A nanobody against a bacterial UBP-type domain, one mutation at a time

The starting design is a nanobody that rests all three of its binding loops, the CDRs, against a bacterial UBP-type domain-containing protein. Every structure and binding change here is a computational prediction, not an experimental observation.

Target: MGQWCRAPRGAAARDAGVVGMAEDDIDVGAGPSGTGCAECLADGGWWVHLRRCARCGHIGCCDTSPAQHATAHHRRTGHRYVRSFEPGESWWWDYATGTFVEGPDLAPPQHRPEDQPVPGPAGAVPADWRRHIHR

Starting nanobody: EVQLVESGGRLVRTGGSLRLSCAASGLTFSYYDMSWFRQAPGKEREVVADILGRLGITWHADFVKGRFTISRDNAKNTVYLQMNSLKPEDTAVYYCARRPSGFLVKFAHWGQGTQVTVSS

The two are predicted to dock like this:
Amino acid sequence: MGQWCRAPRGAAARDAGVVGMAEDDIDVGAGPSGTGCAECLADGGWWVHLRRCARCGHIGCCDTSPAQHATAHHRRTGHRYVRSFEPGESWWWDYATGTFVEGPDLAPPQHRPEDQPVPGPAGAVPADWRRHIHR
Amino acid sequence: EVQLVESGGRLVRTGGSLRLSCAASGLTFSYYDMSWFRQAPGKEREVVADILGRLGITWHADFVKGRFTISRDNAKNTVYLQMNSLKPEDTAVYYCARRPSGFLVKFAHWGQGTQVTVSS
Repeated sequence: MGQWCRAPRGAAARDAGVVGMAEDDIDVGAGPSGTGCAECLADGGWWVHLRRCARCGHIGCCDTSPAQHATAHHRRTGHRYVRSFEPGESWWWDYATGTFVEGPDLAPPQHRPEDQPVPGPAGAVPADWRRHIHR
Repeated sequence: EVQLVESGGRLVRTGGSLRLSCAASGLTFSYYDMSWFRQAPGKEREVVADILGRLGITWHADFVKGRFTISRDNAKNTVYLQMNSLKPEDTAVYYCARRPSGFLVKFAHWGQGTQVTVSS
């Protein structure tokens, strides 16, 4: 009975007022993958700021960071939206339009631990890290 | 949505100093990285200095290092370029530009430019 051709895809009203976001691009229940960039932690790298994929909860490093894992994740998966994972920031980024957008609250936690260093993680950041960021 | 307005460009003598300002309209100025570019007649536009949004980390091109200093005042939505020890080769139109911080996207928002002329 699952012929879907005219039925709503469950994106009705876009989660009570999240306008313009397709349900397939967001999973509000997907918790963050961890407190730091998943790939950096696996590879011994380091990050400046963290982004959270709004579809799967992947935590990756920003484009200023050496490895730019959040954008690499977007390119690999096609997942459209990231949210800042930094304390005090609630903005979303839409990779398809290249603009900031608004989005719903995601599953907690909303940000990395406040006592976590920037850049991070502790012990992996070179002393001359400012020479190694992207511009 | 966003206007960037440069000011402060004028004629100065070699060895002189000048401060450029770039005022930005709009909210959440700290979400943007700001840059100064310059373009001399017949030359390609070149980056002079950058300042990152939240961290305030700066970068200066080698040809201005030690002479120019970029800074920002997020409360005033303004970025500055302090220019000291000016040389005739610094003569150019100076532009400010912005892009979202932490996304290395193409600069899409530019000011109209302000002329700096350094006489011998």

Residues are numbered sequentially along each chain, not by an antibody scheme. In CDR1, Tyr31 and Tyr32 lie against target Phe100, and Tyr31 also meets Trp91. In CDR2, Arg54 forms a salt bridge with target Glu89, while Leu55, Ile57 and Trp59 touch target His49, Trp129 and Arg135, respectively. CDR3 makes backbone hydrogen bonds to target Arg51 and Asp63 and sets its Phe103 among the target's Trp91, Trp93 and Tyr95. Each mutant is made from the best design so far, called the reference, and compared with it.

Could Y31M cost the binder some of its grip on the target? Prediction: no, the grip stays about as before. Methionine touches target Trp91 and Phe100 just as tyrosine does, which suggests that a long, flexible, nonpolar side chain can stand in for the ring. With no clear gain, the reference keeps Tyr31.

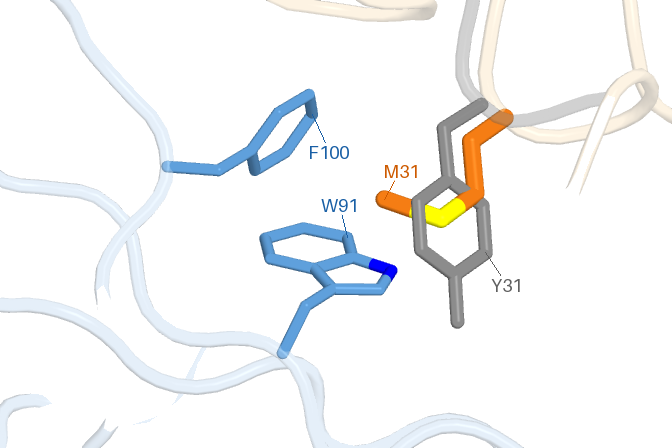
Y31M beside target Trp91 and Phe100, with the old side chain gray, the new one orange and target residues blue. In every panel, a dashed line is a polar contact in that particular model; the text goes by what most predictions agree on, which may be fewer bonds.

True or false: G102F strengthens binding to the target. Prediction: false; binding gets much weaker. Gly102 in CDR3 makes a backbone-to-backbone hydrogen bond with target Asp63. Phenylalanine gives that up and leans on target Trp93. The binder shifts, gaining contacts with target Arg130 and Arg131, but its Phe103 loses both Trp91 and Trp93. The new ring seems to displace its neighbor.

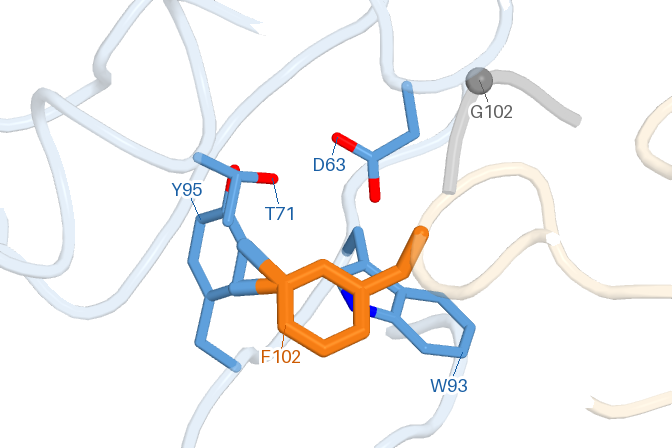
G102F near target Asp63, Trp93 and Tyr95, with the old binder laid onto the new pose.

Is binding preserved, improved, or reduced following G102L? Prediction: greatly reduced. In place of glycine's bond to target Asp63, the model finds no dependable way to seat the binder. Leucine is smaller than phenylalanine and has no ring, so the trouble appears to go beyond aromatic bulk.

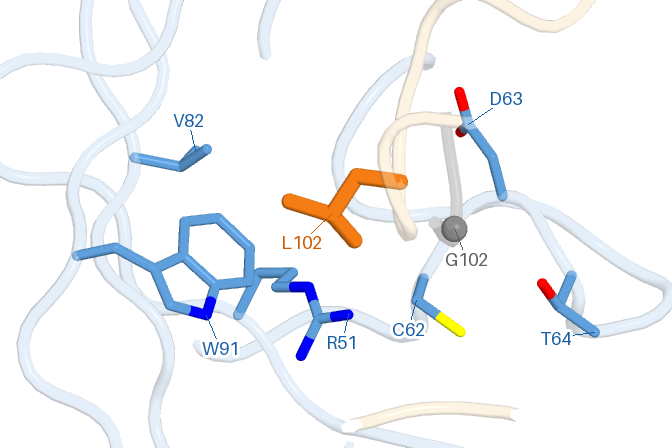
G102L with target residues including Arg51, Asp63 and Trp91.

True or false: with G102Y, the binder no longer binds as well as the reference. Prediction: true, it binds far less well. Tyrosine offers a hydroxyl for hydrogen bonding, but brings a large ring to the spot where glycine's backbone meets target Asp63. No reliable arrangement of the complex emerges, and glycine stays.

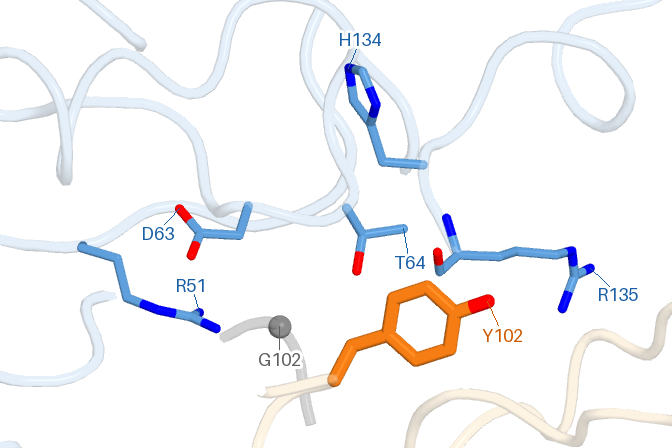
G102Y laid onto the earlier design's pose, near target Arg51, Asp63 and Arg135.

Is L55R likely to strengthen binding? Prediction: yes, likely. Leu55 in CDR2 rests against target His49, whereas the arginine has no consistent partner. Elsewhere, binder Val47 reaches target Arg135, and binder Arg54 adds a contact with Gly88 and a backbone hydrogen bond to Glu89, although binder Phe103 loses Trp91. The benefit may be indirect, since the arginine's own contacts do not explain it. This mutant becomes the reference.

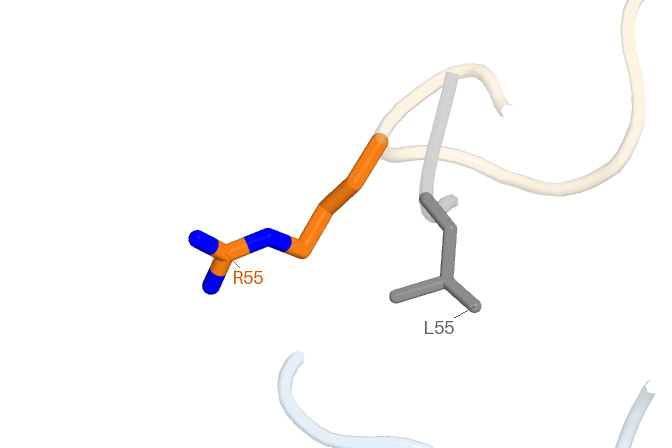
L55R with the old binder laid onto the new pose and no target residue near enough to draw.

Compare the G102M mutant with the new reference: which binds more tightly? Prediction: the reference, by a wide margin. Its Gly102 now bonds to the backbones of both target Asp63 and Thr64. With methionine, the binder cannot be placed with confidence, so even a flexible side chain seems too much for this close approach.

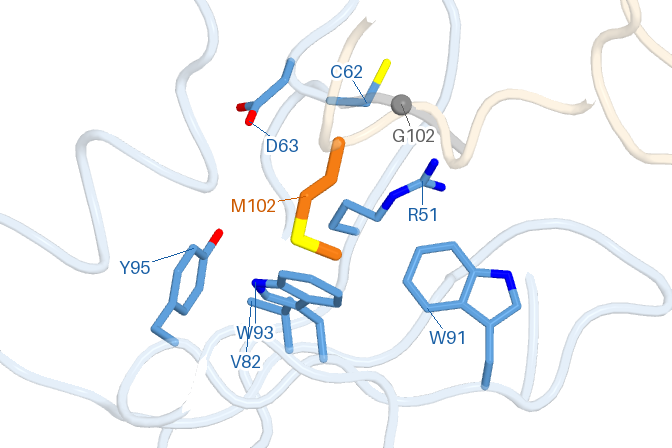
G102M with target residues including Arg51, Asp63, Trp91 and Trp93.

Could D50Q loosen the binder's hold? Prediction: yes, severely. In the reference, Asp50 of CDR2 forms a salt bridge with target Arg135. Glutamine is longer and uncharged, and the mutant has no well-defined position on the target. Losing the charge pair is a plausible cause, and Asp50 is retained.

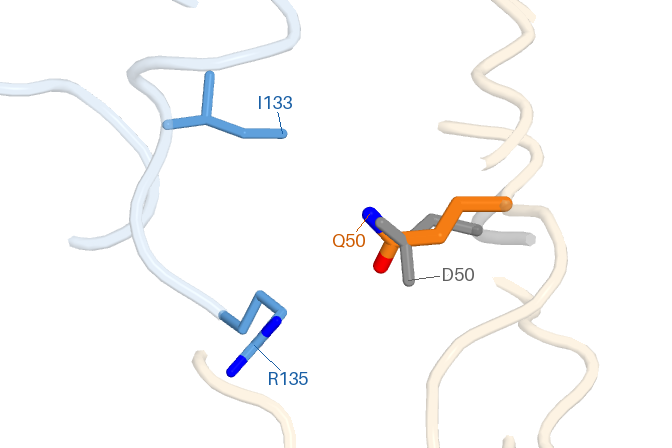
D50Q beside target Ile133 and Arg135.

True or false: S101D strengthens binding. Prediction: false; binding gets far weaker. Ser101 in CDR3 hydrogen-bonds through its backbone to target Arg51. Aspartate instead touches and bonds to target His49, and sits near the negative charge of Glu89. The binder moves, its Arg54 losing the backbone bond to Glu89 and its Pro100 leaving Trp93. Charge repulsion probably contributes.

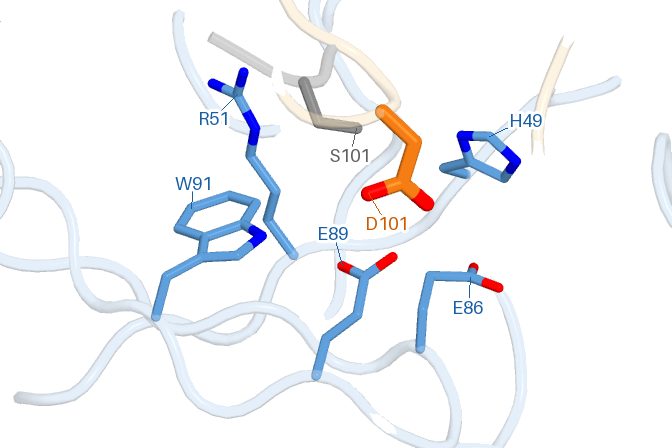
S101D with target residues including His49, Arg51 and Glu89.

Is binding preserved, improved, or reduced following R99Q? Prediction: sharply reduced. Arg99 in CDR3 makes no lasting contact with the target, yet with glutamine the model cannot settle on a complex. Interface contacts do not explain this; the arginine may help hold its own loop in shape.

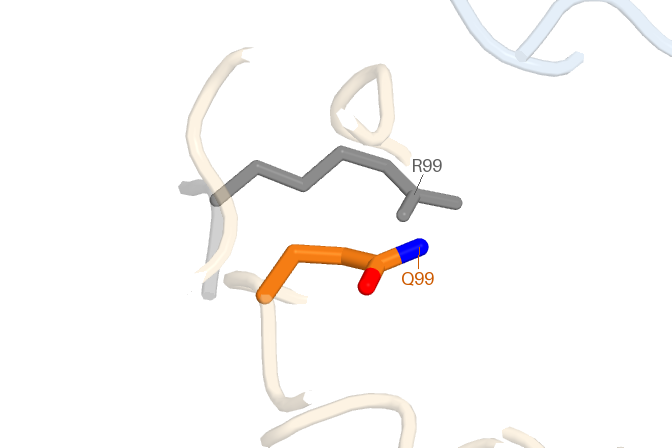
R99Q, with no target residue close enough to draw.

True or false: with G102Y, now alongside Arg55, the binder falls short of the reference. Prediction: true, it binds much less well. Glycine's backbone bonds to target Asp63 and Thr64 give way to an uncertain placement. The change in CDR2 has apparently made no room for a ring in CDR3.

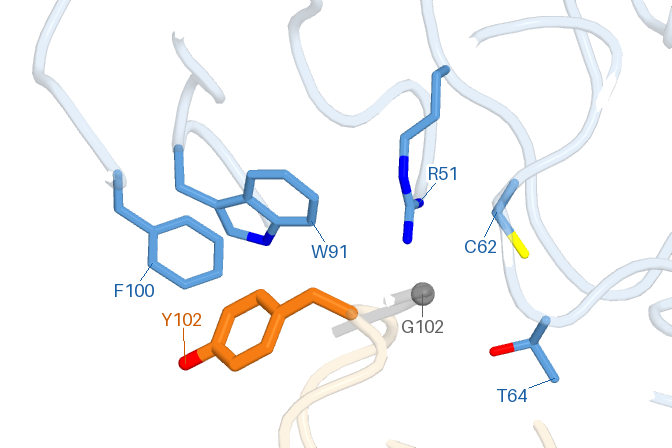
G102Y with target residues including Arg51, Thr64 and Trp91.

Is S101T likely to strengthen binding? Prediction: no, it probably weakens it. Threonine adds only a methyl group, yet trades the backbone bond to target Arg51 for contact with His49 and a hydrogen bond to Glu89. The binder shifts, and both CDR1 tyrosines leave target Phe100. The setback is smaller than with aspartate, but both lose Arg51, suggesting that serine's small size matters. Ser101 stays.

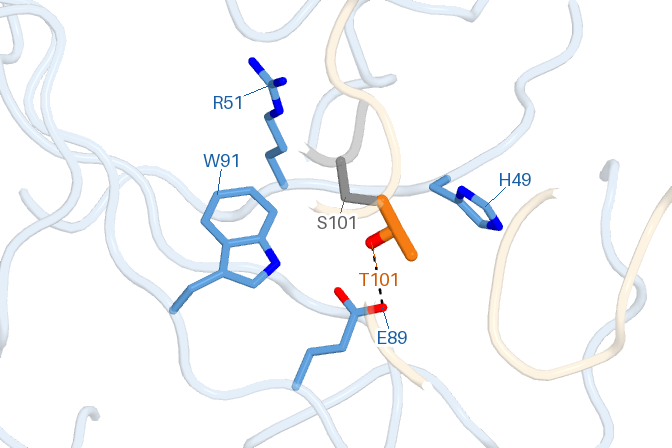
S101T beside target His49, Arg51, Glu89 and Trp91.

Compare the R54T mutant with the reference: which binds more tightly? Prediction: the R54T mutant, by a large margin. In the reference, Arg54 touches and hydrogen-bonds to target Gly88 and Glu89, but no longer makes its original salt bridge. Threonine lets go of Gly88, keeps the packing and backbone bond with Glu89, and adds a side-chain hydrogen bond to it. Binder Phe103 also regains target Trp91.

A short hydroxyl-bearing side chain seems to fit this glutamate better. The predicted gain survives lost contacts with target Thr64 and between binder Val105 and target Arg135, as well as binder Arg55 and Lys65 nearing the target's like-charged Arg112 and Arg131. The reference now carries R54T/L55R.

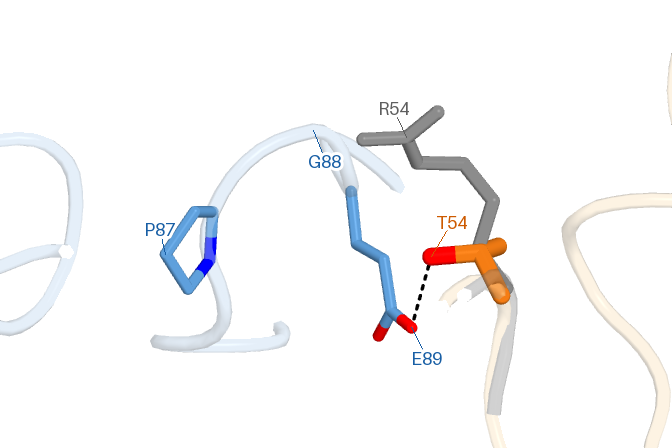
R54T beside target Pro87, Gly88 and Glu89.

Could G102S cost the binder some of its grip? Prediction: yes, the grip loosens greatly. Serine touches target Trp91 and Trp93, but the backbone bond to Asp63 is gone. That so small a residue fares poorly suggests this position needs either no side chain or a backbone shape that glycine adopts most easily.

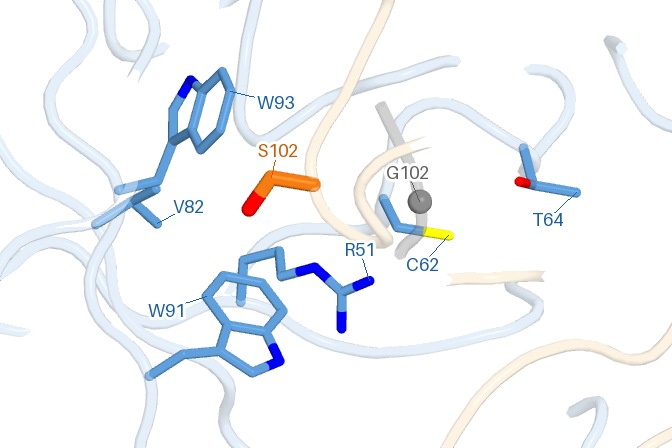
G102S with target residues including Arg51, Trp91 and Trp93.

True or false: Y31I strengthens binding. Prediction: false; binding gets much weaker. Tyrosine's contacts with target Trp91 and Phe100 are replaced by one with Glu89. As the binder repositions, its Tyr32 leaves Phe100 and its Thr54 loses its packing and backbone bond with Glu89. Being nonpolar is apparently not enough here.

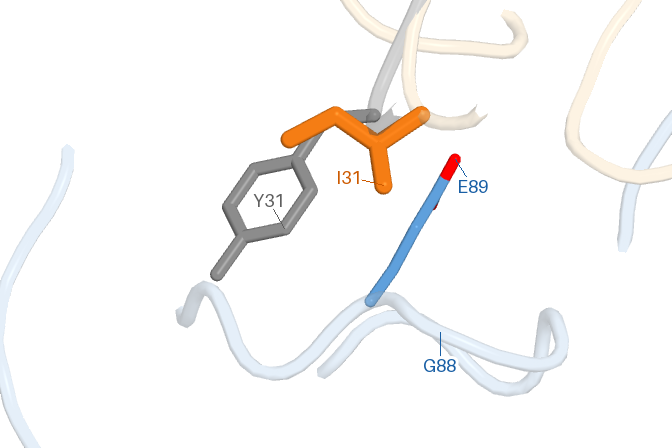
Y31I near target Gly88 and Glu89, with the old binder laid onto the new pose.

Is binding preserved, improved, or reduced following Y31V? Prediction: greatly reduced. Valine likewise leaves the target's two rings for Glu89. The binder shifts, its Tyr32 loses Phe100, and its Thr54 loses both hydrogen bonds to Glu89. Valine and isoleucine branch near the backbone and may lack the reach of tyrosine or methionine, though methionine was tried only in the starting design.

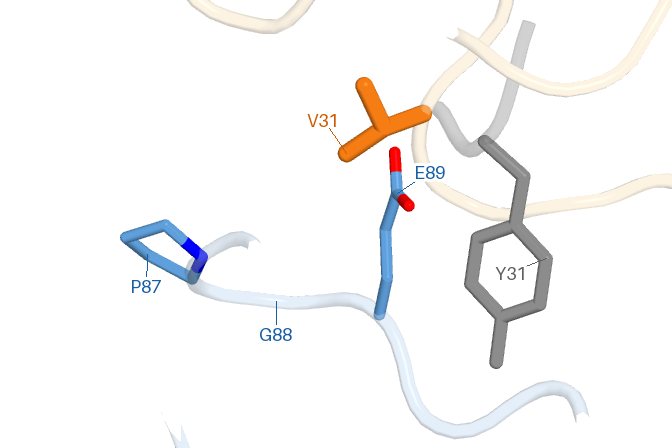
Y31V near target Gly88 and Glu89, with the old binder laid onto the new pose.

The best design overall is R54T/L55R, predicted to bind far better than the start, with a confidently modelled interface. In this final model, binder Arg55 does find partners, touching target Pro87 and forming a salt bridge with Glu114, though it remains near Arg112.

Final nanobody: EVQLVESGGRLVRTGGSLRLSCAASGLTFSYYDMSWFRQAPGKEREVVADILGTRGITWHADFVKGRFTISRDNAKNTVYLQMNSLKPEDTAVYYCARRPSGFLVKFAHWGQGTQVTVSS

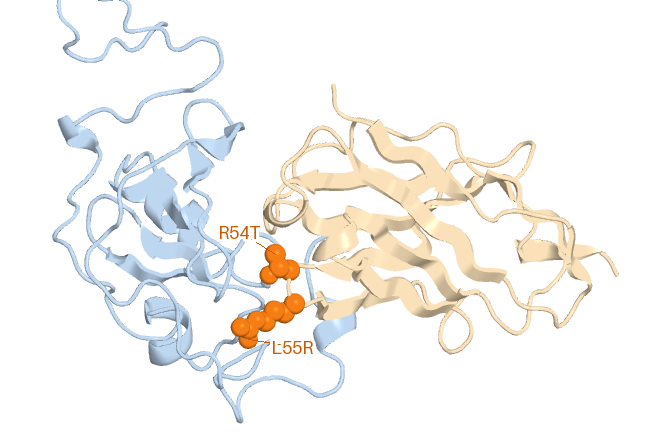
The whole final complex, target pale blue and binder pale orange, with the R54T/L55R side chains as orange spheres.

So what does this target want? The predictions favor covering its aromatic patch of Trp91, Trp93, Tyr95 and Phe100 with the binder's Tyr31, Tyr32, Pro100 and Phe103, with a ring or a long nonpolar side chain at 31. They favor serine at binder position 101 and glycine at 102, whose backbones bond to target Arg51 and Asp63, with Arg99 kept nearby. In CDR2, they favor aspartate at 50 to pair with target Arg135, threonine at 54 to hydrogen-bond with target Glu89, and arginine over leucine at 55. They argue against adding a side chain at 102, enlarging 101 or making it acidic, branching near the backbone at 31, and swapping the charged residues at 50 or 99 for glutamine.